# Pairing a strand and packing a helix against an RNA polymerase subunit

A protein surface made largely of β-strands poses a double chemical problem. Its exposed backbone groups need hydrogen-bond partners once water is displaced, while its nonpolar side chains need a complementary shape to cover them. The site considered here is such a surface, on a DNA-directed RNA polymerase subunit from Poales.

Target sequence: MFYLSQIEQNLPMPPHLLRPPLLDAIRGELEKLYLDKVIANLGLCISVYDIQSVEGGFIFPGDGCATYQVSCRLVMFRPFVGEVIVGKIESCDEFGLQVSLGFFNDIKIPFRLMMEPNHRGEDGIWVWDYAEGGEDSNFSLDIDEEIRFRVANVKFPPIPVEQSEDSKPFSPMEITGDINGDGLGLVSWW

The first baseline, a 94-residue minibinder: SHPDYKEEEIPITLLLDGIPMEIIVVFRLDKNGKLLKVTVKVKRFGDDEFYEIDFNDKDGLRAVGVDPDLLLIMLERLYGVRLNPGGYYINKFN

All structures and binding effects described here are inferred by computation, not observed in experiments.

## The helix face and the paired strand

The R77N mutant looks, in the prediction, like a far worse binder than the baseline. On the binder's second helix, R77 lies against target L35 and I46, forms a salt bridge with D36 and hydrogen-bonds to the I46 backbone. The mutant cannot be placed reliably, but a short, neutral asparagine probably cannot do all these jobs.

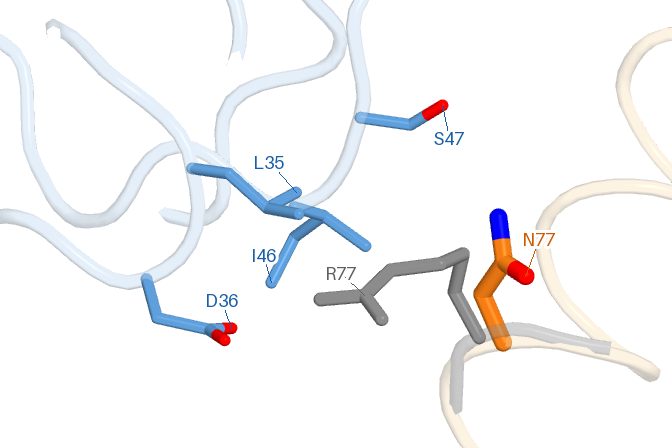
R77N near target L35, D36, I46 and S47, with the old side chain gray, the new one orange and target residues blue. The close-ups each come from a single predicted structure, whose polar contacts are dashed; the text goes by what most predictions agree on, which may be fewer bonds.

Predicted affinity for L15F is compromised. On the binder's first strand, L15 touches target M1 and Y3 and pairs its backbone with that of F2. Phenylalanine keeps the same backbone groups, and with no dependable structure for the mutant, the loss goes unexplained.

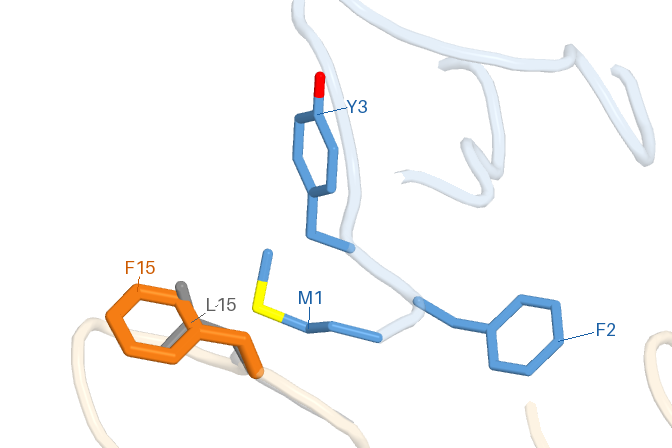
L15F beside target M1, F2 and Y3.

With L70A, modelled binding drops sharply. Binder L70 extends from the second helix to target Y49 and V75. The mutant's position is uncertain, but a lone methyl group likely leaves this nonpolar patch poorly covered.

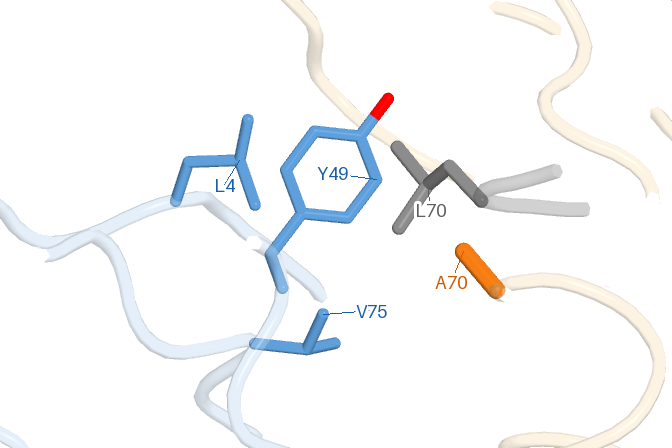
L70A facing target L4, Y49 and V75.

D67P+L70D is expected to make the binder far less potent. In the baseline, binder loop residue D67 hydrogen-bonds to target Y49, which L70 also touches. No clear arrangement emerges for the mutant. Proline lacks a hydrogen-bonding side chain, and aspartate brings charge to a greasy patch, so either could contribute.

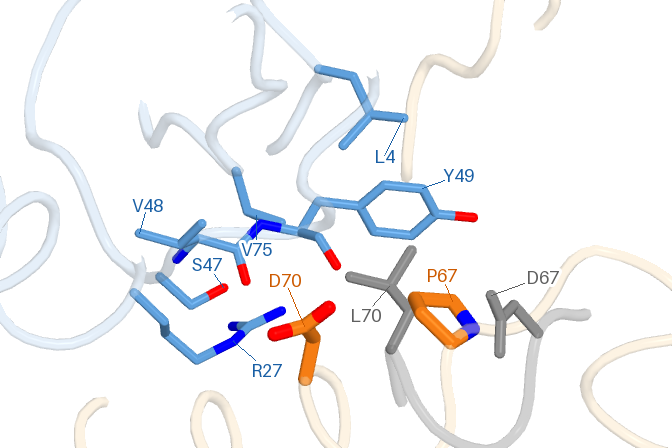
D67P+L70D with target residues including L4, Y49 and V75.

D67T+L78M, placed in the baseline, shifts computed binding unfavorably. Threonine replaces the carboxylate that bonds to target Y49, while flexible methionine replaces a helix leucine resting on target F2, I46 and F103. The new contacts are unresolved, and the two effects cannot be separated.

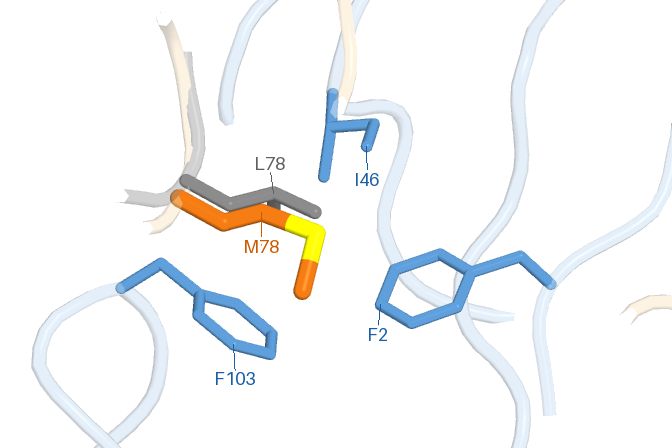
The L78M substitution among target F2, I46 and F103.

For L14E, the predicted verdict is strongly destabilizing for binding. Binder L14, in the first strand, leans on the ring of target F2. The mutant has no trustworthy placement, though the cost of stripping water from a carboxylate beside that ring is a plausible cause.

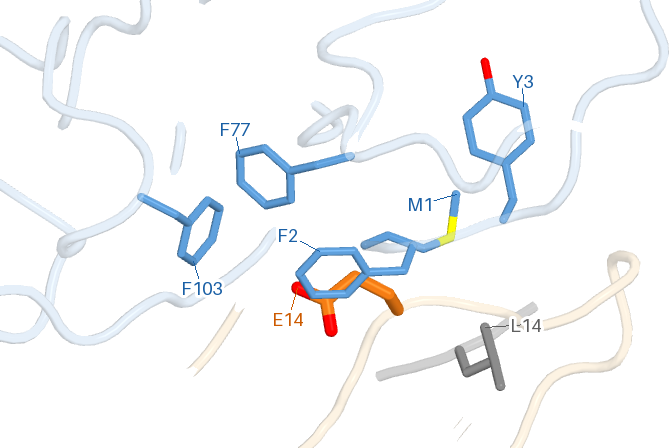
L14E, overlaid on the baseline's pose, near target M1, F2, Y3, F77 and F103.

The L14K+L15A mutant looks like a much weaker binder in the model. It puts a positive charge at the position facing target F2 and trims the side chain covering target M1 and Y3. Its bound geometry is unclear. The result fits a dislike of either charge at binder position 14, although L15A may share the blame.

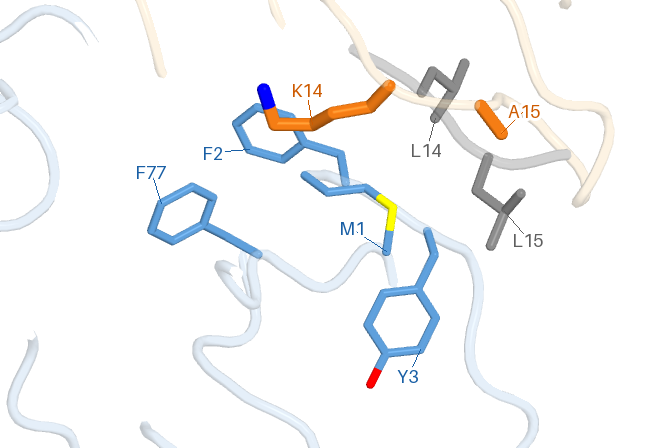
L14K+L15A, overlaid on the baseline's pose, near target M1, F2, Y3 and F77.

Computed affinity for T13F+L78K is severely compromised. Binder T13 touches target M1 and pairs with the F2 backbone, while binder L78 occupies a nonpolar cluster. No reliable complex is obtained. Burying lysine could be costly, as could exchanging a compact, strand-favoring threonine for a large ring.

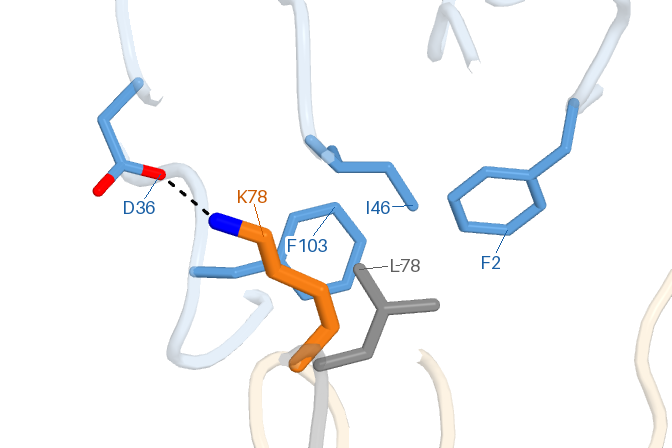
The L78K substitution near target F2, D36, I46 and F103.

## Along the first and second strands

With L16Q, binding holds steady, according to the model. Binder L16, on the first strand, touches target L4, whereas glutamine finds no lasting partner. Binder I73 meanwhile picks up target Y49, so the lost contact may be either minor or offset. The baseline keeps its leucine.

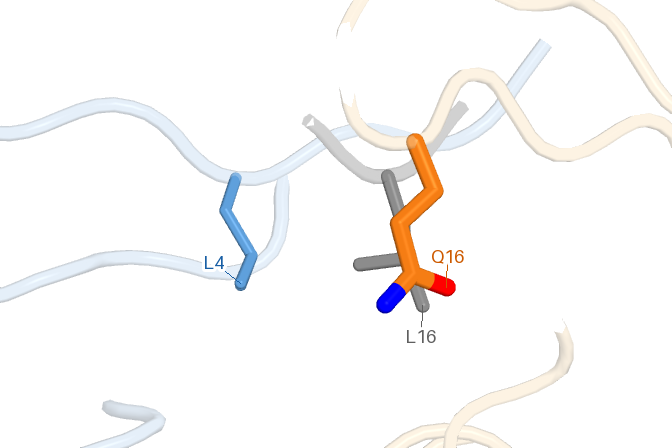
L16Q next to target L4.

P20L is predicted to make the binder far more potent. Proline, on the binder's second strand, has no persistent contact with the target, but leucine reaches target M1. Covering that nonpolar side chain probably helps. Leucine also supplies the backbone NH that proline lacks, which may steady the binder's own sheet. P20L joins the baseline.

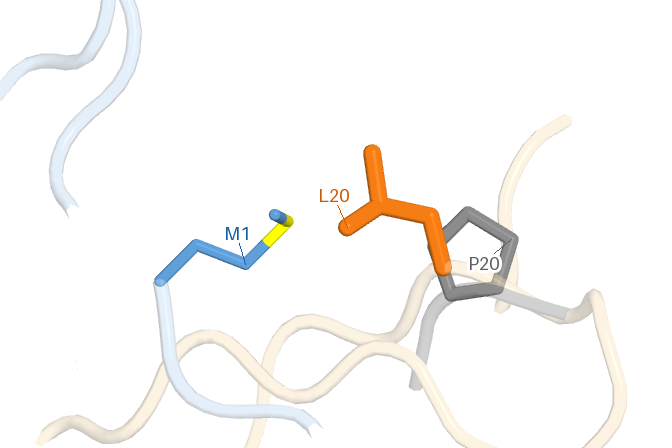
P20L beside target M1.

## The second helix and the C-terminal loop

M74I, placed in this new baseline, shifts modelled binding favorably and is carried forward. Methionine touches target F2 and V75, and isoleucine keeps only F2. Elsewhere, binder T13 gains target E83 and binder L20 gains target F80, while binder F93 loses target K88. A less flexible side chain may seat the binder better, even though it reaches less of the target itself.

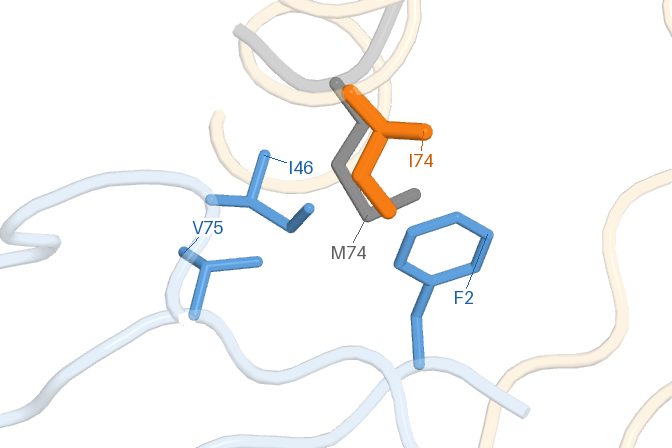
M74I with target F2, I46 and V75.

For L78F, the computed verdict is neutral. The ring retains leucine's contacts with target F2, I46 and F103 and adds target F77, and binder F93 gains target V86. However, binder T13 and R77 lose their packing against target E83 and I46, respectively. Gains and losses may cancel, and the substitution is not kept.

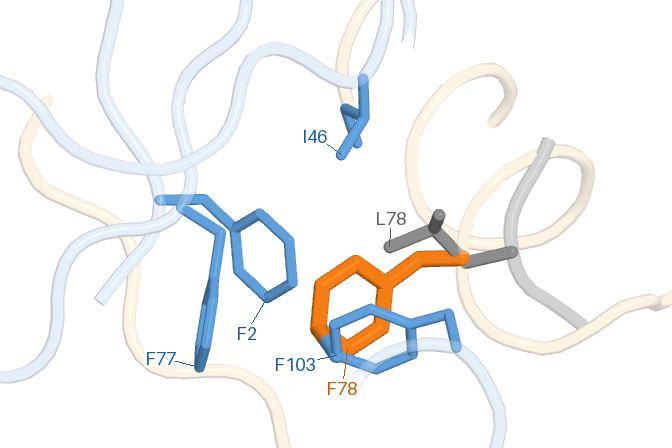
L78F among target F2, I46, F77 and F103.

The L78V mutant looks neither better nor worse than the baseline in predicted binding. Valine is smaller yet still meets target F2, I46 and F103, suggesting that this position has latitude in size. The baseline is unchanged.

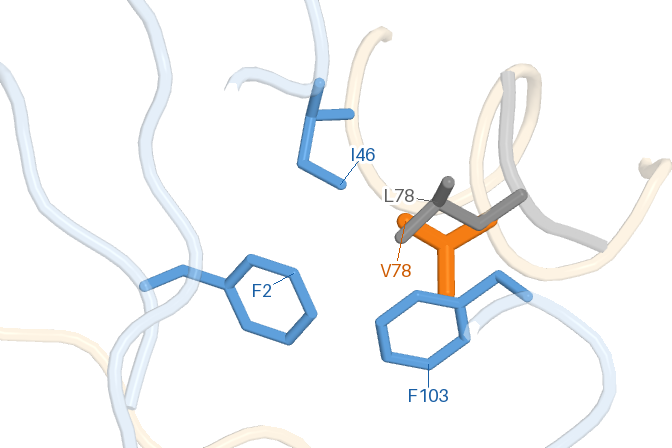
L78V facing target F2, I46 and F103.

Expected affinity for L70F is essentially unaltered. Leucine in this baseline touches target L4, Y49 and V75. Phenylalanine adds target F2 and Y3, but binder L14 loses its hold on F2. The larger group seems to redistribute packing without improving it, and leucine stays.

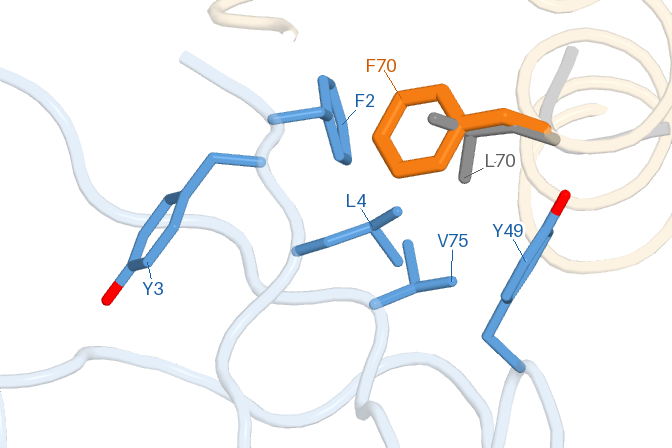
L70F with target F2, Y3, L4, Y49 and V75.

With L78A+F93Y, predicted binding rises, and both substitutions enter the baseline. In the binder's C-terminal loop, F93 makes no consistent contact in this comparison, although it does in the starting design. Tyrosine lies against target G87, K88, L101, G102 and E146 and hydrogen-bonds to E146, so its hydroxyl may anchor the loop. Alanine gives up target I46 but keeps F2 and F103, both of which binder Y79 now reaches, perhaps using the vacated room. Neither substitution is tested alone, so the credit belongs to the pair.

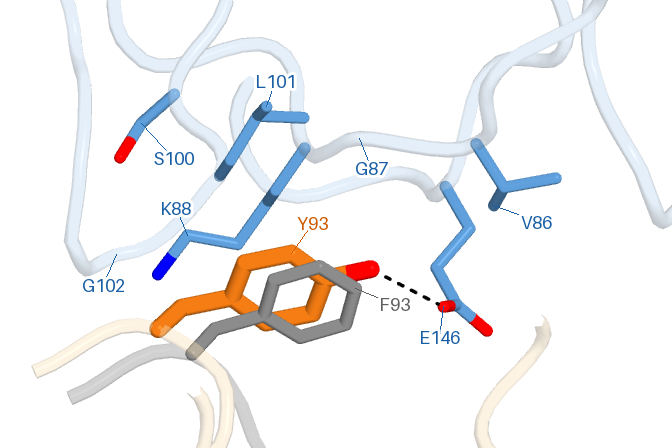
The F93Y substitution with target residues including G87, K88, L101, G102 and E146.

## Around target Y49 and M1

L70I is expected to leave the binder about equally potent. Isoleucine keeps target L4 and Y49 but loses V75, while binder L16 gains target L4. As with phenylalanine, a substantial nonpolar side chain appears sufficient here. The baseline retains L70.

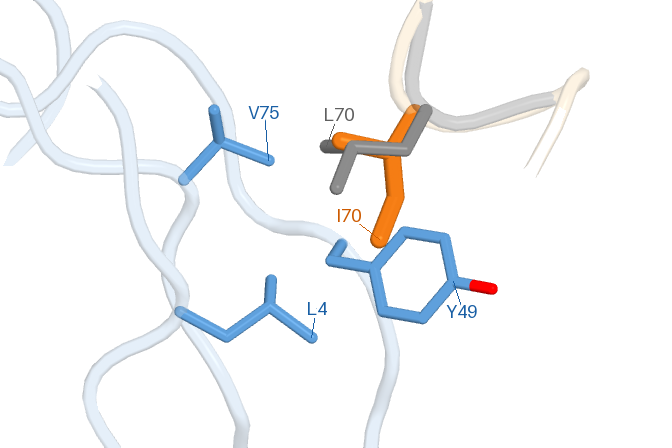
L70I near target L4, Y49 and V75.

L15F+D67L, placed in the baseline, leaves computed binding about where it was and is not adopted. Binder F15 preserves the contact with target M1 and the backbone bond to F2. Binder L67 only grazes target Y49, but binder D69 takes over the hydrogen bond and rests against that ring, and binder L16 gains target L4. A neighbor may thus compensate for a lost polar contact. L15F alone is unfavorable in the starting design, and the difference could reflect either D67L or the changed baseline.

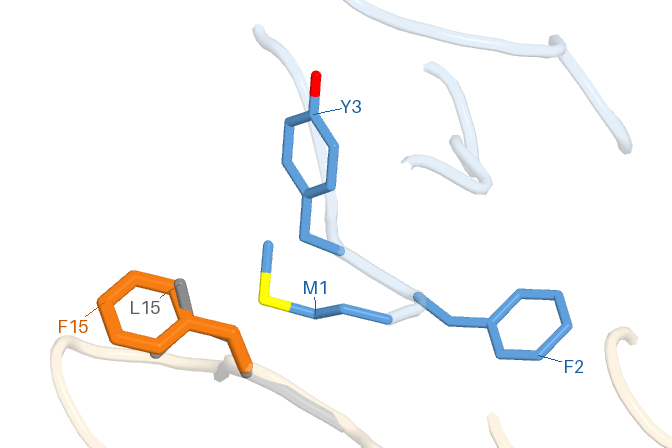
The L15F substitution alongside target M1, F2 and Y3.

## The whole interface

The best design overall carries P20L+M74I+L78A+F93Y. It is predicted to bind far better than the starting design, and its interface is modelled with confidence.

Its sequence: SHPDYKEEEIPITLLLDGILMEIIVVFRLDKNGKLLKVTVKVKRFGDDEFYEIDFNDKDGLRAVGVDPDLLLIILERAYGVRLNPGGYYINKYN

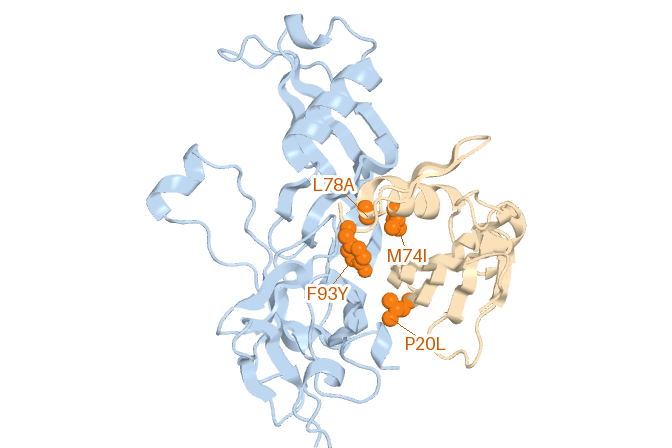
The final complex, with the target pale blue, the binder pale orange and the side chains of P20L+M74I+L78A+F93Y as orange spheres.

The predictions favor a binder organized around target F2. Binder T13 and L15 pair with its backbone, while I12, L14, I74, A78 and Y79 surround it with nonpolar surface. Isoleucine is preferred to methionine at binder position 74, and leucine is strongly preferred to proline at position 20, where it covers target M1 and F80.

Along the binder's helix, the predictions call for a sizeable hydrophobic residue at position 70, against target L4 and Y49, and for arginine at 77, long enough to reach the backbone of target I46. Position 78 accepts leucine, valine or phenylalanine, and alanine there is favored together with a tyrosine at 93 that bonds to target E146. Binder position 16 tolerates a polar glutamine.

The changes to avoid, on these predictions, are shrinking binder L70 to alanine, shortening R77 to asparagine and placing charge at position 14. Charge at 70 or 78 is probably unwelcome too, though that evidence comes from paired substitutions. Extra bulk at those two positions reaches more of the target but brings no predicted gain in binding.